Biochemist: The target is an Lcl C-terminal domain-containing protein from Labilithrix luteola, and the design is an 80-residue helical minibinder.

Target sequence: MMRRTISARLVLLGLVVTLPTLADADADQYVAFNRQDVHITDFHTHLVWDRRVGPVVTFAEATALCAPNARVPTVKELLTLVDETPHPEYDETTGGLVTKMIDRDAFPATPVDAEYWTSSPSSPNYLFTVDFSTGSTATARYNGASLDKRRLRCVRFQK

Starting binder: SERDELKLYLKDKIAEINKKGVKALREIHGLKPGEKPTSKQLAKAWKELAKEINEVLESADDDADELYEAALEAFFEAAQ

Computed backbone of the complex, before any changes:
Amino acid sequence: MMRRTISARLVLLGLVVTLPTLADADADQYVAFNRQDVHITDFHTHLVWDRRVGPVVTFAEATALCAPNARVPTVKELLTLVDETPHPEYDETTGGLVTKMIDRDAFPATPVDAEYWTSSPSSPNYLFTVDFSTGSTATARYNGASLDKRRLRCVRFQK
Amino acid sequence: SERDELKLYLKDKIAEINKKGVKALREIHGLKPGEKPTSKQLAKAWKELAKEINEVLESADDDADELYEAALEAFFEAAQ
């Protein structure tokens, strides 16, 4: 009695071991759907991000702009948007080609002429910021004299 | 008010859609009790579920965004 099916199953199992590329693993991470297409959901973190970015603002202004239904992200949350693959594009706010370290299809409106606020303290008068031109963090002054102005991307869910 | 009654009705319809969608998600992928879906499974399920939810929300006017986000948050809670 000849068993020819074992070899076919082993070959099939061997083919199944071939893992998808990193790009395939990210194919369904961001789902943009609402009635105005202004929010996008990250299915890795379960965070909902505003796709819009306005002009630079102080931290107090940023908090007020996100409220009541959203908030300023923590540094850890905002860093989840950093795409380690650089994406060159024309940036109308800087008037030239810039590098953006963010998923461009998910976040097409991401100016990089300034860093972005987080709610995470770095020191008594400073909060962490994220720079999407480099994928790095910096800091900005949020209270006291000489307040800094930075960009804002509001986030919802995960308290 | 009529608006408040409509909002409650839409919430109930969306909750039924969400419940059925989560059940289907778990059955299609053979998820055992307590087993968490993968992010890819959640995203795929939500893309289909959101189509039905948005059809229901066509009558919600100014409440539509609030109801949609509540449904999404409930979906994440229920799908675990």

What is the site like?

Structural biologist: It spans strands and loops, where the target exposes the rings of F33, F43, H46 and F157 near the charges of D28 and R156. The binder covers it with its second and third helices. All the structures and binding effects here are computed predictions, not measurements.

Biochemist: What happens with W to F at binder position 46?

Structural biologist: A predicted loss. W46, on the second helix, rests against the target's F43, and the mutant has no reliable pose. The smaller ring may cover that surface less well. We keep the starting sequence as the working design.

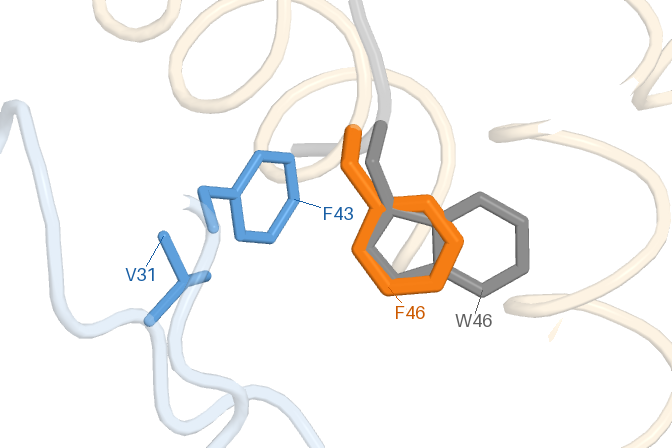
W to F at position 46 near target V31 and F43, with the old side chain gray, the new one orange and target residues blue. In every panel, a dashed line is a polar contact in that particular model; only those that persist from model to model count as bonds in the text.

Biochemist: And F to I at position 75, on the third helix?

Structural biologist: That mutant is predicted to bind much more weakly. F75 only grazes the target's F43, yet isoleucine leaves the placement uncertain. So light a contact doesn't explain the result; perhaps the ring supports the binder's own fold.

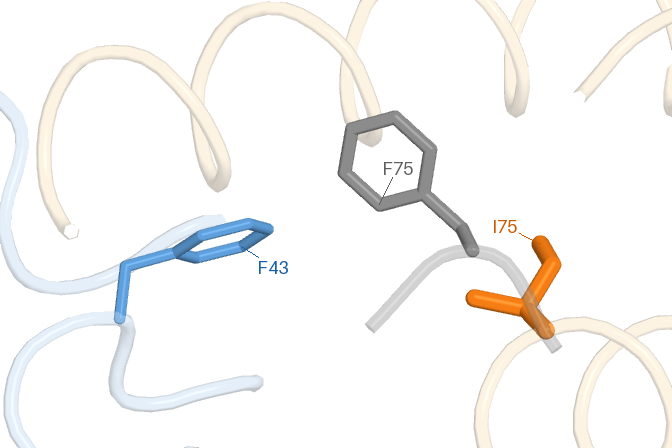
F to I at position 75, overlaid on the earlier pose beside target F43.

Biochemist: How about E to R at position 73?

Structural biologist: It gives a predicted gain and becomes the working design. Both side chains lie against the target's F157 from the third helix, and the binder's L72 now also reaches target F33. Shedding a negative charge beside an aromatic ring may help, though the contacts don't settle the cause.

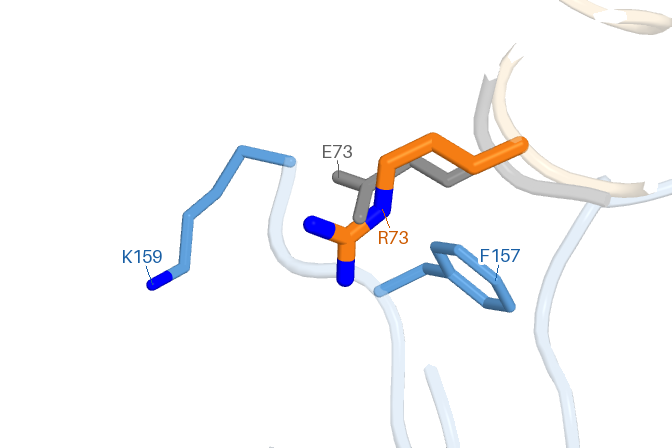
E to R at position 73, with target F157 and K159.

Biochemist: What does D to A at position 65 do?

Structural biologist: It brings a large predicted loss. D65 merely brushes the target's R35 and Q36, but with alanine no dependable pose emerges. The aspartate might offer long-range attraction to R35 or steady the start of the third helix. It stays.

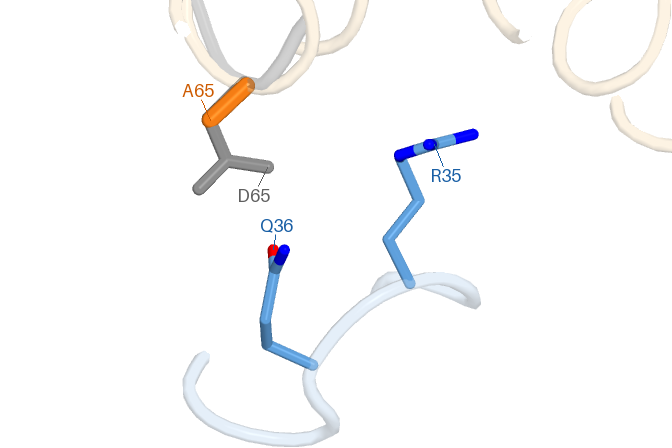
D to A at position 65, overlaid on the earlier pose near target R35 and Q36.

Biochemist: Take K to H at position 47.

Structural biologist: The mutant is predicted to bind more weakly. K47 forms a salt bridge with the target's D28 and leans on V31, whereas histidine just skims V31. Being shorter and mostly uncharged, it probably cannot replace that ion pair.

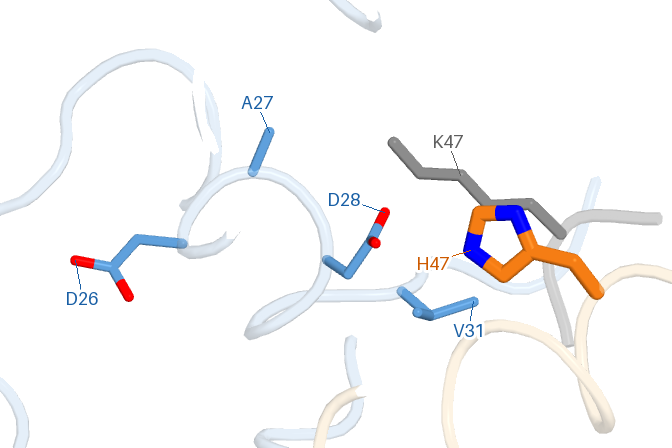
K to H at position 47, with target D26, A27, D28 and V31.

Biochemist: What about L to M at position 72?

Structural biologist: The predicted loss is large. L72 sits against the target's F33 and T41, and the methionine mutant cannot be placed with confidence. Both residues are hydrophobic, so leucine's branched shape may be what fits.

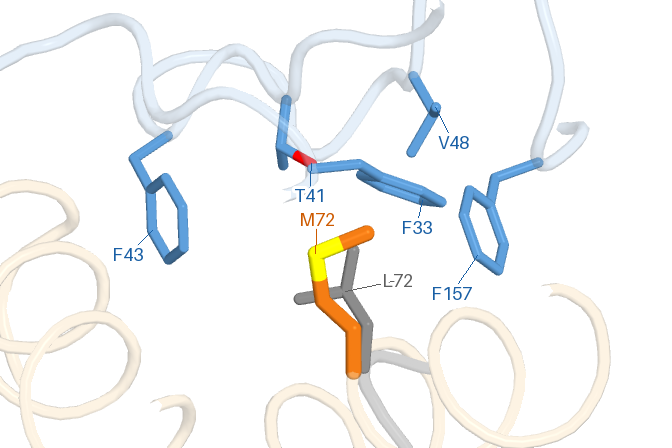
L to M at position 72, overlaid on the earlier pose among target F33, T41, F43, V48 and F157.

Biochemist: And A to H at position 43?

Structural biologist: Far weaker binding is predicted. The binder's A43 tucks its methyl group against the target's F43. Histidine yields no trustworthy pose, which suggests there is too little room for a ring.

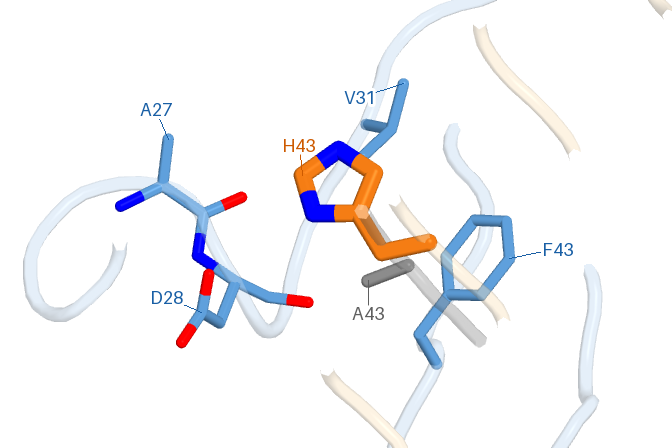
A to H at position 43, with target A27, D28, V31 and F43.

Biochemist: What about A to N at that position?

Structural biologist: Again a large predicted loss, with no settled pose. Asparagine is still bigger than alanine, so it may crowd the target's F43, and it is also less suited to a helix. Alanine remains.

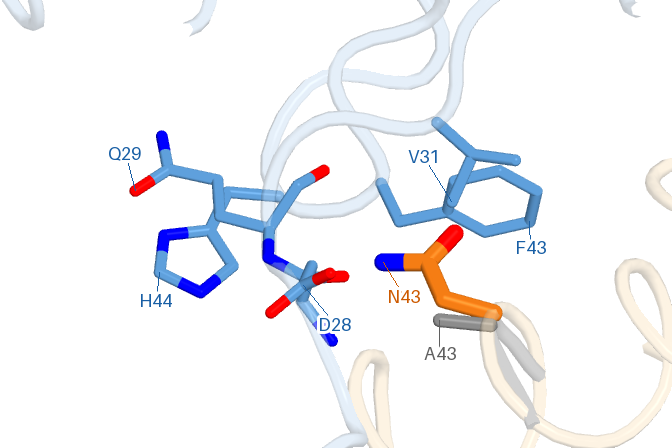
A to N at position 43, overlaid on the earlier pose near target D28, Q29, V31, F43 and H44.

Biochemist: How does A to H at position 64 fare?

Structural biologist: Predicted binding is about the same. Either residue touches the target's R35, so this spot seems to have room for a ring without rewarding it. The working design keeps alanine.

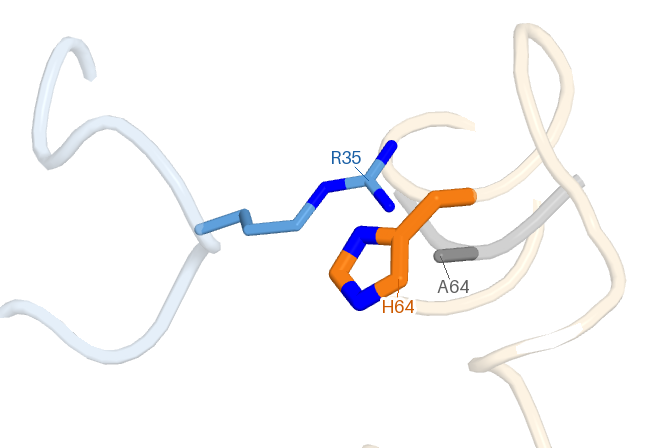
A to H at position 64, beside target R35.

Biochemist: And E to R at position 69?

Structural biologist: That mutant is predicted to bind far more weakly. E69, on the third helix, pairs with the target's R156 and contacts F157. Arginine gives no convincing pose, plausibly because it sets one positive charge against another.

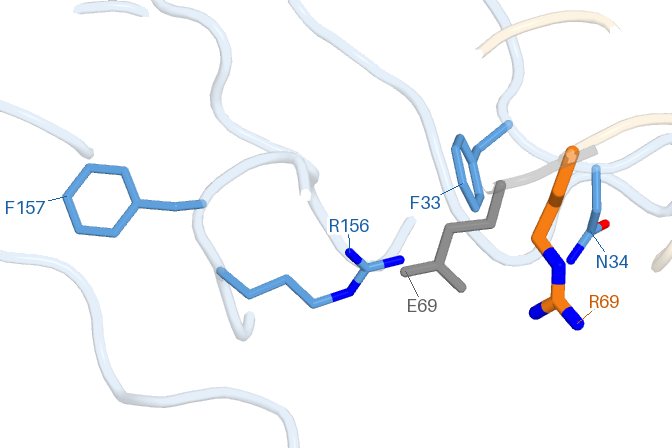
E to R at position 69, with target F33, N34, R156 and F157.

Biochemist: What comes of K to Y at position 44?

Structural biologist: A predicted loss. The binder's K44 has no consistent partner, while tyrosine meets the target's P20 and hydrogen bonds to D28. However, binder E69 loses its contact with target F157, and L72 its contact with F33. New contacts on one helix may come at the other's expense, and lysine stays.

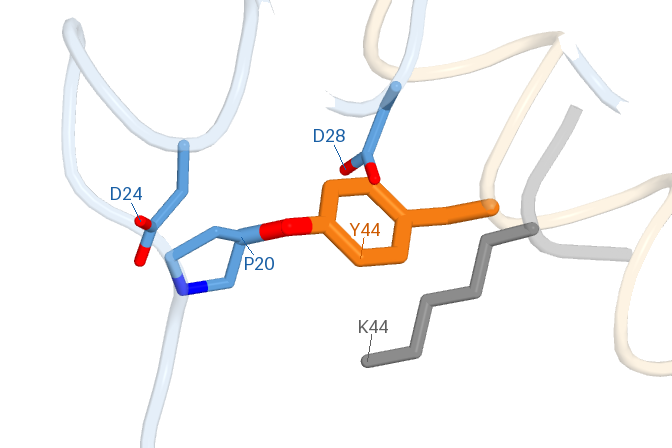
K to Y at position 44, with target P20, D24 and D28.

Biochemist: Consider Q to L at position 80.

Structural biologist: This mutant is predicted to bind more tightly. At the binder's C-terminus, glutamine makes no lasting contact, but leucine settles against the target's H46. A nonpolar side chain on that ring probably extends the interface. The swap joins R73 in the working design.

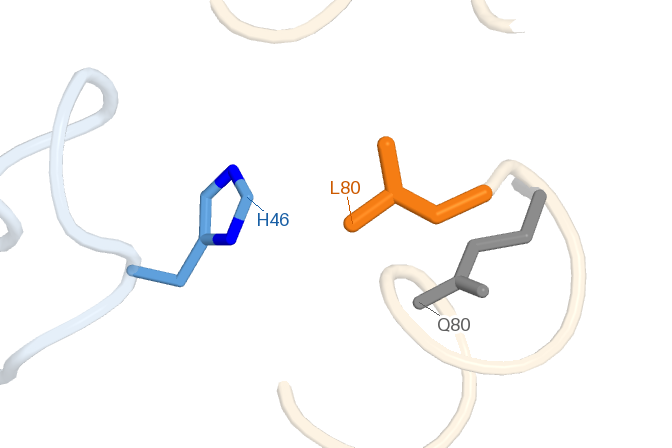
Q to L at position 80, beside target H46.

Biochemist: What about L to V at position 72?

Structural biologist: The result is a large predicted loss. Leucine presses on the target's T41, while the shorter valine only brushes T41, V48 and F157. Together with the methionine result, that suggests both reach and shape matter here.

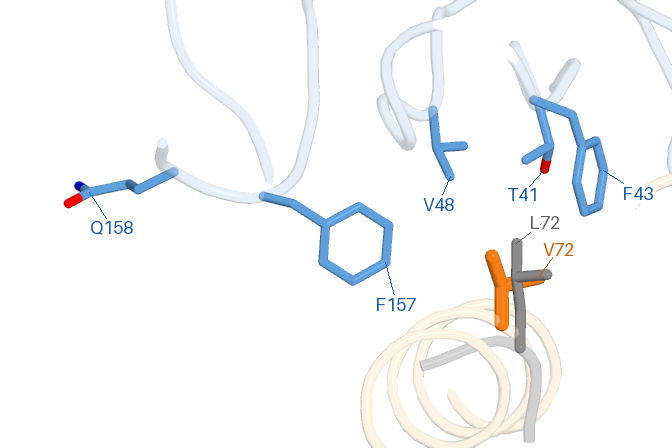
L to V at position 72, with target T41, F43, V48, F157 and Q158.

Biochemist: And E to F at position 69?

Structural biologist: A predicted gain, and it enters the working design. The salt bridge to the target's R156 goes, but the ring lies against that arginine and also reaches target H39 and V48. Broader packing, perhaps with a cation–π interaction, appears to outweigh the ion pair. Glutamate and phenylalanine can each complement R156 in a way that another arginine would not.

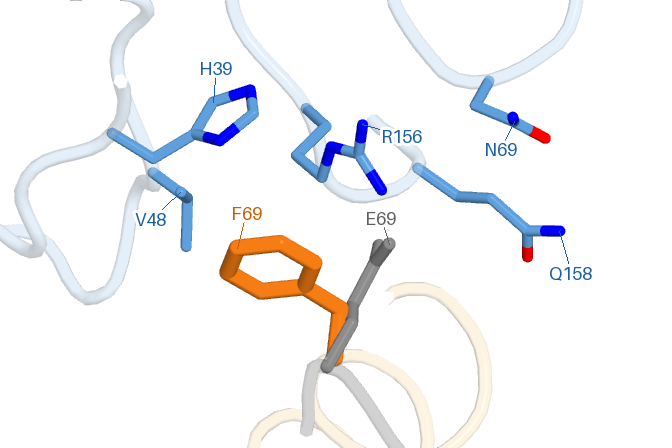
E to F at position 69, with target H39, V48, N69, R156 and Q158.

Biochemist: How about R to Q at position 73?

Structural biologist: The prediction is essentially unchanged. Arginine now contacts the target's F157 and Q158, and glutamine retains F157. A positive charge therefore seems dispensable, and the earlier gain may owe more to removing glutamate. R73 is kept.

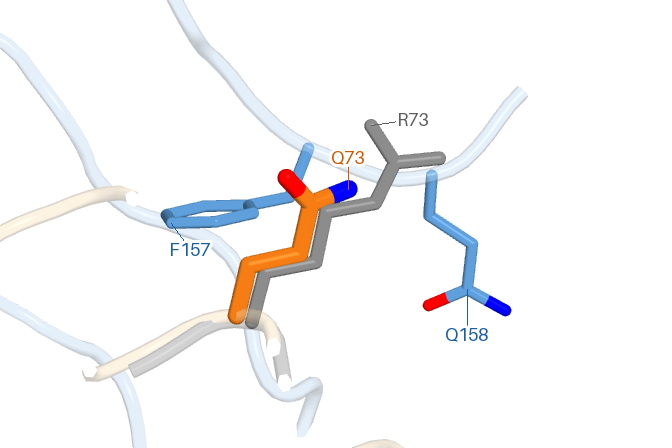
R to Q at position 73, with target F157 and Q158.

Biochemist: What does A to L at position 43 do?

Structural biologist: It causes a large predicted loss. Alanine nestles against the target's D28 and F43, and leucine leaves the pose unresolved. Since a nonpolar, helix-friendly residue fares as poorly as histidine and asparagine, size is the likeliest problem.

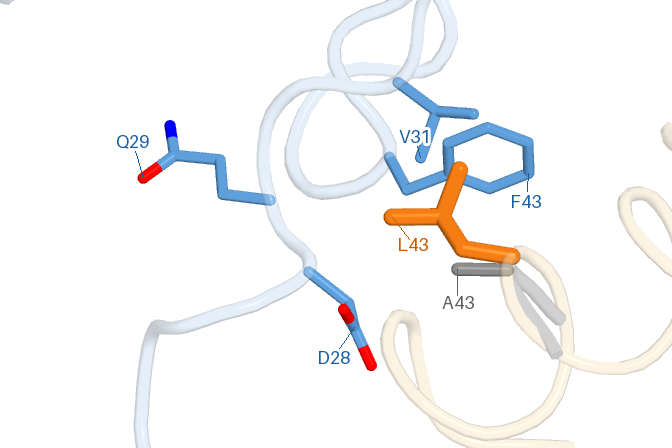
A to L at position 43, overlaid on the earlier pose near target D28, Q29, V31 and F43.

Biochemist: And K to G at position 40?

Structural biologist: There is no appreciable predicted change. K40 makes a salt bridge with the target's D24, while glycine hardly reaches A27. That ion pair apparently adds little, perhaps because it is exposed to water. The working design keeps lysine.

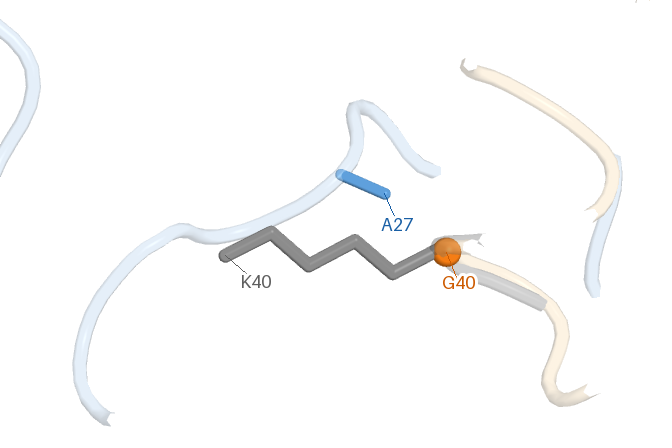
K to G at position 40 near target A27, with the old binder overlaid on the new pose.

Biochemist: Which design comes out best overall?

Structural biologist: The one carrying E to R at position 73, Q to L at position 80 and E to F at position 69. It is predicted to bind far more tightly than the start, with a confidently modelled interface.

Final binder: SERDELKLYLKDKIAEINKKGVKALREIHGLKPGEKPTSKQLAKAWKELAKEINEVLESADDDADELYFAALRAFFEAAL

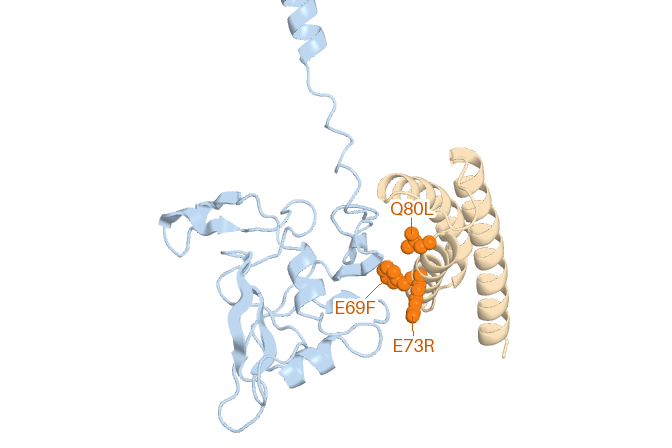
The final complex, with the target pale blue, the binder pale orange and side chains that differ from the start as orange spheres.

Biochemist: So what does this target want from a binder?

Structural biologist: The predictions favor close packing on its rings. On the binder's second helix, that means a small alanine at 43 and tryptophan at 46 against target F43, with lysine at 47 for target D28. Binder S39 and L42 also meet F43, though neither is varied here.

On the third helix, they favor phenylalanine at 69 against target H39, V48 and R156, leucine at 72 on T41, and arginine or glutamine at 73 on F157. The binder's E66 pairs with target R156 and F76 covers T41, F43 and H46, both untested, while a terminal leucine adds packing on H46.

They disfavor bulk at binder position 43, tyrosine at 44, a positive charge at 69, and methionine or valine at 72. Positions 40 and 64 look tolerant, but the binder's D65 and F75 are worth keeping despite how lightly they touch the target.